# A nanobody against primosomal replication protein N

A glutamate sits on one beta strand of primosomal replication protein N from Burkholderiaceae, on a surface that mixes charged and nonpolar side chains. This protein is the target, and the binder is a 122-residue nanobody with three binding loops, CDR1 to CDR3. Nothing here is measured in the laboratory: every structure and binding effect is a computational prediction.

Target sequence: MSNRLQLVASVIERDPVRYTPAGVPIVNCVLRHESEVVEAGVSRRVELTIPALAAGDISSKVAACGLGVHAHFDGFLARRHRNAKTLVFHITALQDIEKD

Starting nanobody: QVQLVETGGGLVQPGGSLRLSCTASGYFFEFYAMNWVRQAPGKGLEWLSGIDSDGGNTYYVDSVKGRFTISRDNAKNTLYLQMNSLQPDDTAVYFCARNNLLSDSPGDILYWGQGTQVTVSS

Modelled complex:
């Protein structure tokens, strides 16, 4: 079963790096997305703010992002914990917005 | 910029009640666990209570359990502390405090408010 999400977004909040007990680096952040989409023949504005985290090697790339700078984020969605209502975007890759 | 502003403190007689409010701005309040911490005159900081980002779990130090109730209204960006059966030993400055993002651990606090004075005396 697939759980893959691609999102063009900017990092608007970012906490200092933290470490799991096993020493894995984690950067927690908040992603902001804005777009216009067509749904059922109707154009709508989409404004989305979602908490995110990057664990392992990708965390250094997320820590280095300029705040407010857009990038392509790849990852998956999961609940914060089993009974939480909050979804978290687990970042697995990011790429700069290509201009060419 | 993160701002936490506490209100609702004041002078109250022993056995009385107060409700503290903390209004948050400059961040997405609904993503963060929140805490109440107090500092009595001449003493260190004492963590009192915490609440998860969605309000699903609440936590209390034993000395206030049953007397104090933490709650939040994410639509209003506001944290509350209902304090009942207040005693002179509850006299302190009360601080609203925000955890690091996605942390539920008490004491994993990144930002503090300016505090509100609560005085319990006859």
């Amino acid at each position: 079963m697939s759980n893959r999400l691609q999102l063009v977004a900017s990092v608007i909040e970012r906490d200092p790096v933290r470490y799991t007990p096993a020493g894995v680096p984690i950067v927690n952040c908040v992603l902001r997305h804005e777009s216009e989409v067509v749904e059922a023949g109707v154009s709508r504005r989409v404004e989305l703010t979602i908490p995110a985290l990057a664990a392992g090697d990708i965390s250094s790339k997320v820590a280095a992002c300029g705040l407010g700078v857009h990038a392509h984020f790849d990852g998956f969605l999961a609940r914060r914990h089993r009974n939480a209502k909050t979804l978290v975007f687990h970042i697995t890759a990011l790429q700069d917005i290509e201009k060419d | 910029q993160v701002q936490l502003v506490e209100t609702g403190g004041g002078l109250v007689q022993p056995g009385g009640s107060l409700r503290l409010s903390c209004t948050a701005s400059g961040y997405f309040f609904e993503f963060y666990a929140m805490n109440w911490v107090r500092q009595a005159p001449g003493k260190g900081l004492e963590w009192l209570s915490g609440i998860d980002s969605d309000g699903g779990n609440t936590y209390y130090v034993d000395s206030v359990k049953g007397r104090f109730t933490i709650s939040r209204d994410n639509a209003k960006n506001t944290l509350y502390l209902q304090m009942n059966s207040l005693q002179p030993d509850d006299t302190a400055v009360y601080f609203c405090a925000r955890n690091n993002l996605l942390s539920d651990s008490p004491g994993d606090i990144l930002y503090w408010g300016q505090g509100t004075q609560v005085t319990v005396s006859s």

Residues are numbered sequentially along each chain, not by an antibody scheme. Each step makes mutations in the running best, initially the starting nanobody, and is compared with it.

## CDR1 and CDR3 at the target's strands

Problem 1. Y27E in CDR1 comes with S103N in CDR3. The starting nanobody has no reliable placement on the target, so the old contacts are unknown. What happens?

Solution. Predicted affinity is lower, and the pair is dropped. The placement stays uncertain, leaving no contacts to explain why.

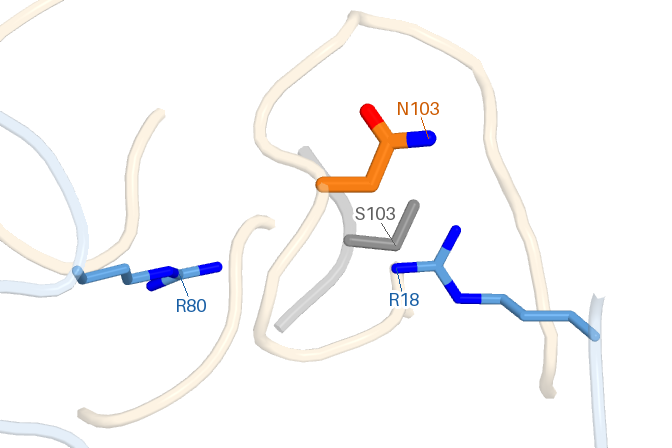
S103N is shown with the old side chain in gray, the new one in orange, and target Arg18 and Arg80 in blue. Here and below, any dashes link polar atoms that lie close in one sampled model; the discussion ignores those that don't recur across predictions.

Problem 2. F31S trades a CDR1 phenylalanine, its partners also unknown, for a small polar residue. Does this help?

Solution. The mutation is predicted to be harmful and is left behind. Again, no dependable structure offers a reason.

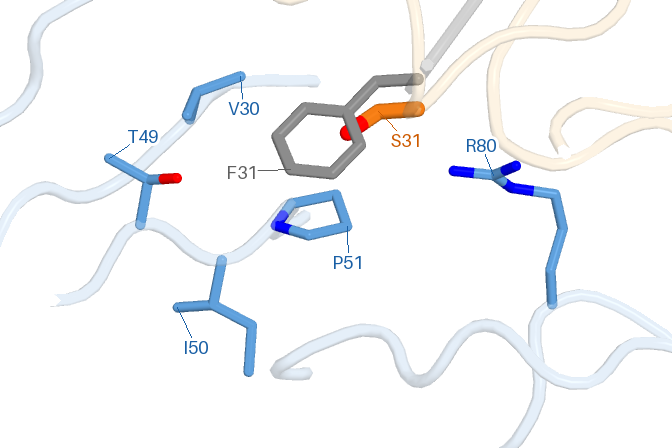
F31S is shown with target Val30, Thr49, Ile50, Pro51 and Arg80.

Problem 3. Y32K puts a positive charge in place of a CDR1 tyrosine with no established contacts. How does it fare?

Solution. This variant is predicted to bind better and becomes the running best. The nanobody now has a defined placement, with Lys32 forming a salt bridge to target Glu13. The opposite charges probably help locate the loop.

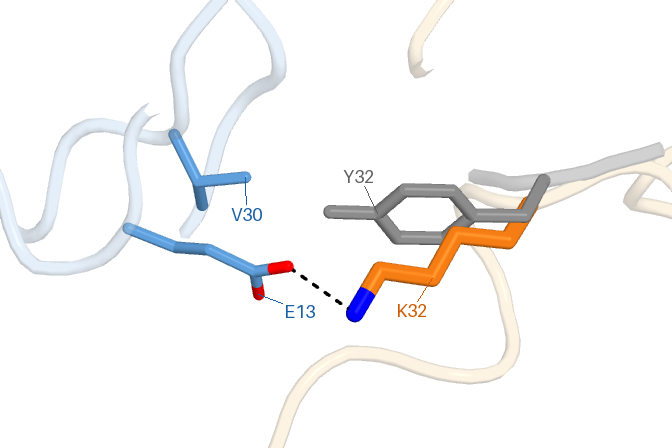
Y32K is shown with target Glu13 and Val30.

Problem 4. F28T removes a CDR1 ring that rests against target Ile12, Val30 and Thr49. What follows?

Solution. Predicted affinity is higher, so Thr28 is kept. It lies against target Glu13 and Val30 and hydrogen-bonds to Glu13. A small hydroxyl-bearing side chain may suit this acidic neighbor better than a ring does.

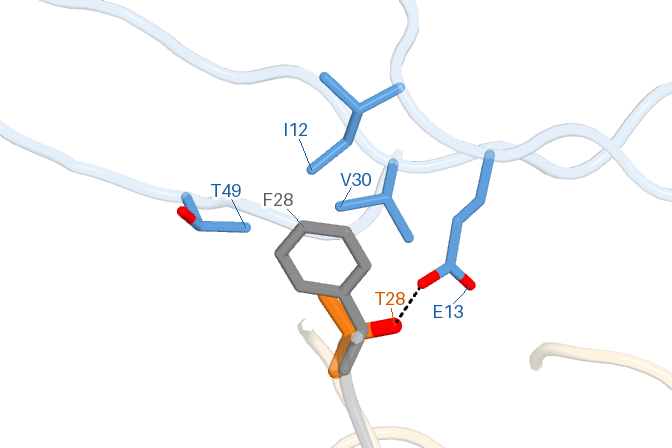
F28T is shown with target Ile12, Glu13, Val30 and Thr49.

Problem 5. K32Y restores tyrosine where lysine forms a salt bridge with target Glu13. Which way does the prediction move?

Solution. The reversal is predicted to bind worse, and Lys32 stays. Tyr32 hydrogen-bonds to Glu13, while binder Thr28 gains a backbone hydrogen bond to Glu13 but leaves target Val30. In this setting, the neutral bonds apparently do not make up for the losses.

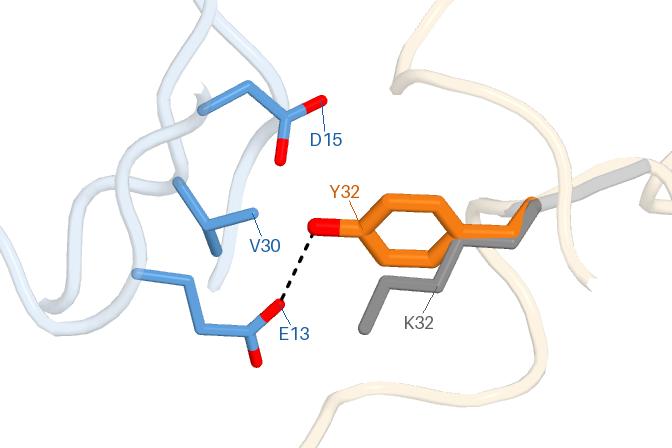
K32Y is shown with target Glu13, Asp15 and Val30.

Problem 6. Y27W enlarges a CDR1 ring touching target Ile12, and L102T shortens a CDR3 leucine lying against target Asn28, Leu53, Arg80 and Val88. What is the joint effect?

Solution. The pair is predicted to be harmful and is discarded. Trp27 only grazes target Glu13. Thr102 adds a hydrogen bond to Asn28 but loses Arg80, and contacts shift elsewhere in both loops. Poorer packing at either position could be responsible.

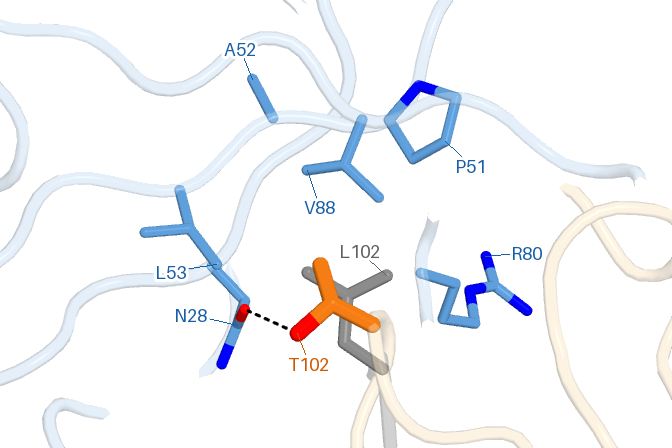
L102T is shown with target Asn28, Pro51, Leu53, Arg80 and Val88.

## CDR2 and CDR3 around the target's Arg80 to Thr86 loop

Problem 7. D54E lengthens a CDR2 aspartate with no lasting target contact, and Y111H replaces a CDR3 tyrosine that just brushes target Asp15. Does anything change?

Solution. Predicted affinity is higher, and both mutations carry forward. Glu54 rests against target Ala84 and Lys85, hydrogen-bonding to the backbone of Lys85 and Thr86 and to the Thr86 side chain. His111 has no persistent partner. Glutamate's extra reach is a plausible cause, though this step does not separate the mutations.

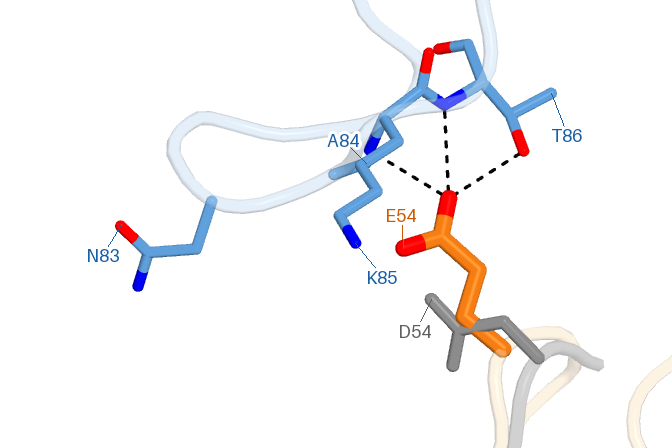
D54E is shown with target Asn83, Ala84, Lys85 and Thr86.

Problem 8. E54L replaces the glutamate bonded to target Lys85 and Thr86. L102Q replaces the leucine touching target Asn28, Pro51, Leu53, Arg80 and Val88. What results?

Solution. The variant is predicted to bind far worse, so the running best stands. It can no longer be placed reliably. Leucine's side chain cannot accept hydrogen bonds, and glutamine brings a polar amide to a largely nonpolar patch, so either may contribute.

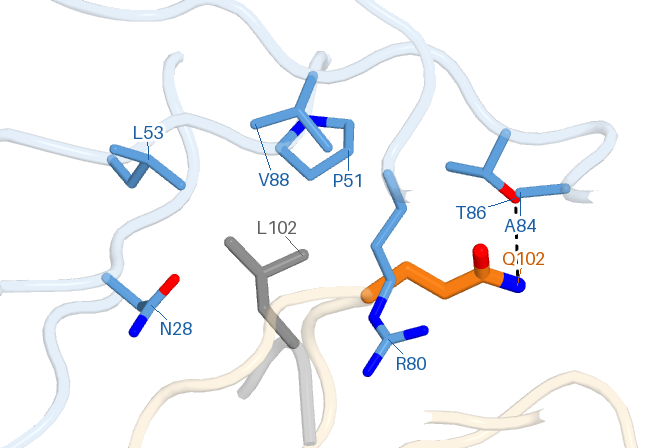
L102Q is shown with target Asn28, Pro51, Leu53, Arg80 and Val88.

## The surface around target Glu13, Asp15 and Val30

Problem 9. R98Y and N100W bring aromatic rings into CDR3. Arg98 forms salt bridges with target Glu13 and Asp15, and Asn100 leans on target Arg18. How do the rings fare?

Solution. Predicted affinity is far lower, and neither is kept. No trustworthy binding arrangement remains. Lost charge pairing is a likely cause, although tryptophan's bulk may also matter.

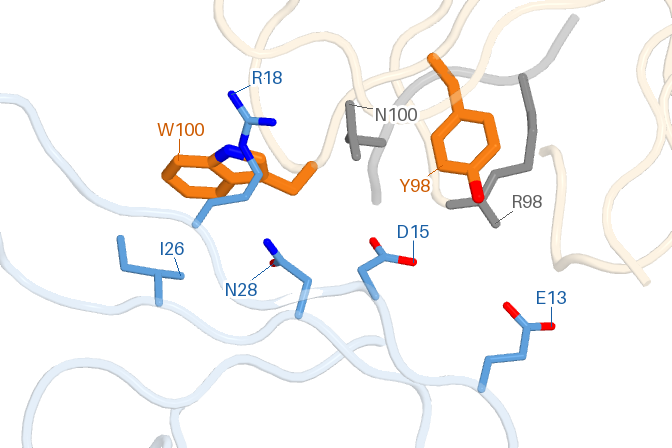
N100W and R98Y are shown with target Glu13, Asp15, Arg18, Ile26 and Asn28.

Problem 10. F31L and L101N come together. Phe31 covers target Val30, Thr49, Ile50 and Pro51, and its backbone hydrogen-bonds to Arg80. In CDR3, Leu101 nestles against target Glu13, Asp15, Asn28, Cys29 and Val30, with backbone hydrogen bonds to Asp15 and Asn28. What happens?

Solution. The combination is predicted to be very harmful and is rejected. The nanobody's position becomes uncertain. Both mutations reduce nonpolar surface near Val30, which may loosen the interface, but their shares are unknown.

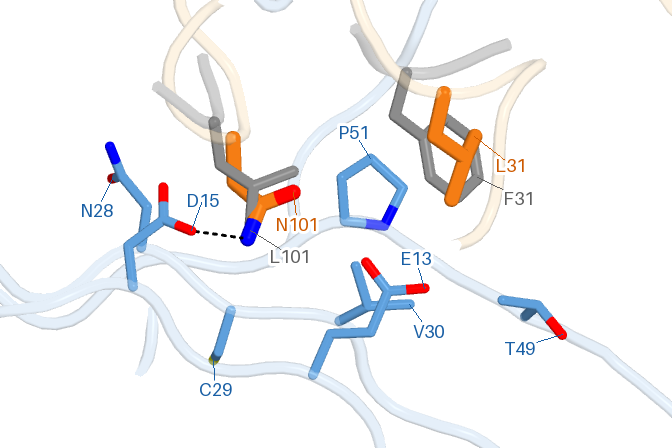
L101N and F31L are shown with target Glu13, Asp15, Asn28, Val30, Thr49 and Pro51.

Problem 11. T28V swaps a hydroxyl for a methyl group where binder Thr28 hydrogen-bonds to target Glu13 and touches Val30. What is the effect?

Solution. Valine is predicted to bind worse, so Thr28 remains. Val28 bonds to Glu13 only through its backbone, and binder Phe31 loses its backbone bond to target Arg80. Since valine and threonine have similar shapes, the hydroxyl is probably what matters.

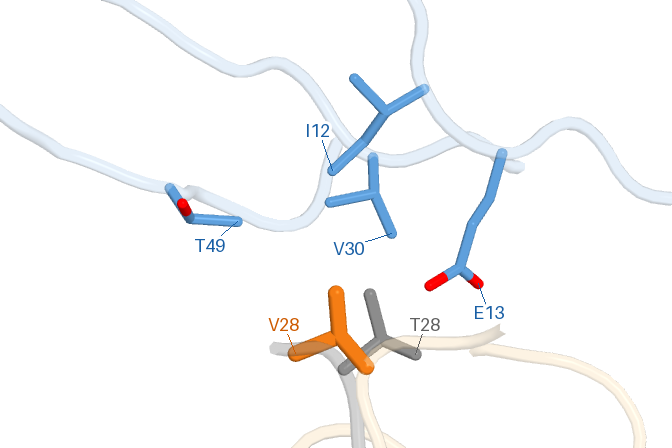
T28V is shown with target Ile12, Glu13, Val30 and Thr49.

Problem 12. R98G removes the side chain paired with target Glu13 and Asp15. How does the nanobody respond?

Solution. Its predicted affinity is much lower, and Arg98 is retained. Gly98 makes no lasting target contact, and the bond from binder Phe31 to target Arg80 disappears again. This single mutation supports the idea that the acidic patch needs a positive partner here, though glycine may also loosen the loop.

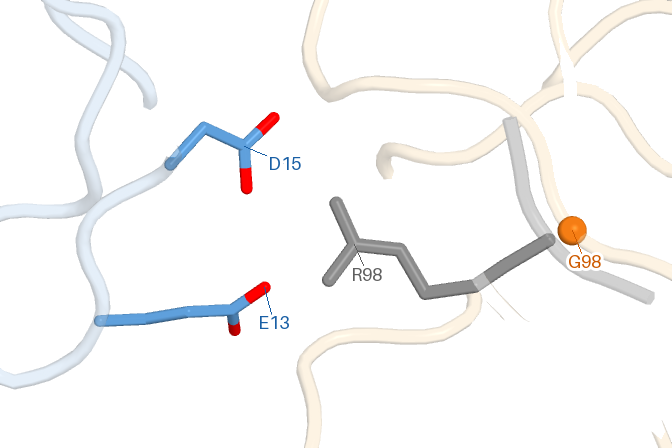
R98G is shown with target Glu13 and Asp15.

## CDR2 beside target Lys85 and Thr86

Problem 13. E54V puts a short, branched residue where glutamate touches target Ala84 and hydrogen-bonds to Lys85 and Thr86. Does this help?

Solution. It is predicted to be harmful, and Glu54 stays. Val54 scarcely reaches Thr86. Together with step 7, this suggests that the position needs both length and hydrogen-bond acceptors.

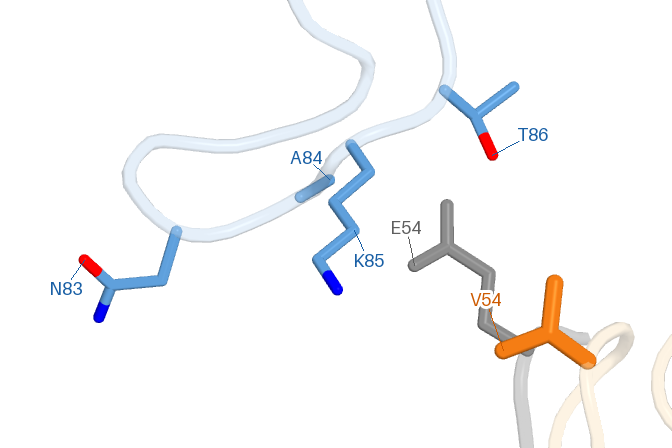
E54V is shown with target Asn83, Ala84, Lys85 and Thr86.

## The stretch from target Glu13 to Arg18

Problem 14. L101K introduces a charge where leucine lies among target Glu13, Asp15, Asn28, Cys29 and Val30. What does lysine do here?

Solution. The variant is predicted to bind much worse and is set aside. In a shifted arrangement, Lys101 lies against target Arg18, another positive charge. Binder Lys32 switches from Glu13 to Asp15, and binder Leu102 loses target Leu53 and Arg80. Lost packing and charge repulsion probably outweigh a new hydrogen bond from binder Asn100 to the backbone of target Pro16.

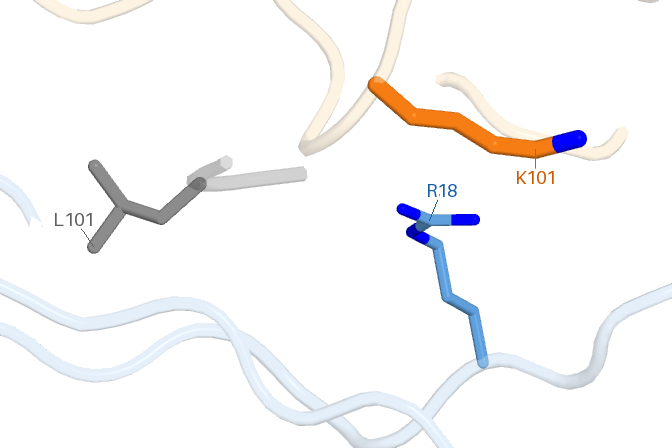
L101K is shown with target Arg18, with the old binder overlaid on the new placement.

Problem 15. K32Y is paired with N100F. Lys32 forms a salt bridge with target Glu13, and Asn100 touches target Arg18. What is the net result?

Solution. The pair is predicted to be helpful and enters the running best. Tyr32 hydrogen-bonds to Glu13 and Phe100 lies against Arg18, while binder Leu110 loses contact with target Asp15. Aromatic rings can stack favorably on arginine's flat, charged group. Because K32Y alone lowers predicted affinity in step 5, Phe100 is the likelier source of the gain, but it is not tested alone and the background has since changed.

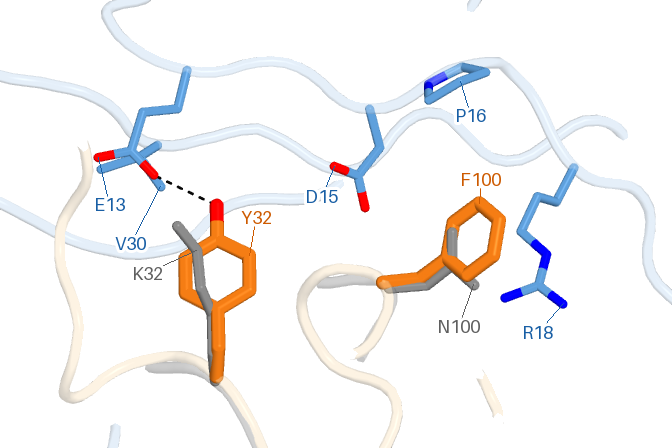
N100F and K32Y are shown with target Glu13, Asp15, Pro16, Arg18 and Val30.

Problem 16. Y32F and S103A each remove a hydroxyl. Tyr32 hydrogen-bonds to target Glu13, while Ser103 lightly touches target Arg18 and Arg80. What follows?

Solution. Predicted affinity is far lower, and both mutations are dropped. Phe32 only skims Glu13, while Ala103 keeps serine's faint contacts. The lost hydrogen bond is the most visible explanation, but an effect of S103A cannot be excluded.

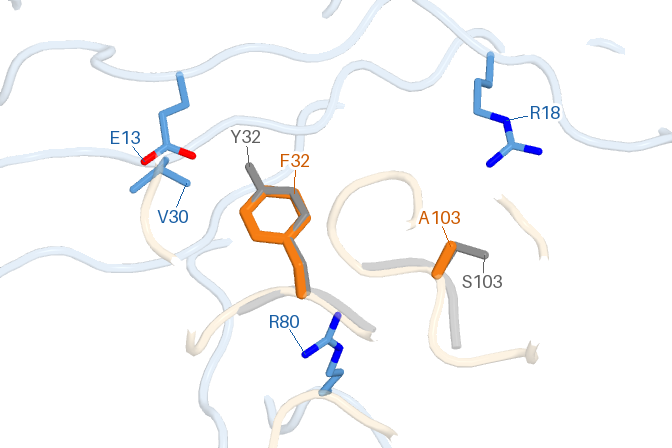
Y32F and S103A are shown with target Glu13, Arg18, Val30 and Arg80.

## The whole interface

The best design overall comes from step 15 and is predicted to bind far better than the start, with a confidently modelled interface. It carries F28T, D54E, N100F and Y111H, and position 32 is back to tyrosine.

Final nanobody: QVQLVETGGGLVQPGGSLRLSCTASGYTFEFYAMNWVRQAPGKGLEWLSGIDSEGGNTYYVDSVKGRFTISRDNAKNTLYLQMNSLQPDDTAVYFCARNFLLSDSPGDILHWGQGTQVTVSS

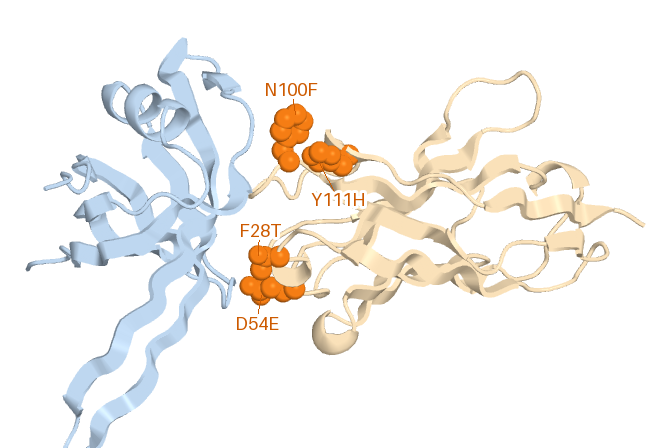
The final complex is shown with the target in pale blue, the binder in pale orange, and side chains that differ from the start as orange spheres.

The predictions favor a nonpolar center: binder Phe31 and Leu101 around target Val30, and binder Leu102 against target Pro51, Leu53 and Val88. Every variant that shrinks these residues or makes them polar is predicted to bind worse, although Leu102 is changed only alongside other mutations.

At the target's acidic patch, they favor a positive binder Arg98, which in the final design pairs with target Asp15, and hydrogen-bond donors for target Glu13: threonine at binder position 28 and tyrosine or lysine at 32. Binder position 54 appears to need a long acceptor, such as glutamate, to reach target Lys85 and Thr86.

The target's arginines have partners too. Arg18 meets the ring of binder Phe100 and forms a salt bridge with binder Asp108, while Arg80 pairs with binder Asp104 and hydrogen-bonds to binder Ser53. No step tests those aspartates or that serine.

The predictions argue against removing the charge at binder position 98, adding a positive charge at 101, or placing side chains that cannot hydrogen-bond at 28, 32 or 54.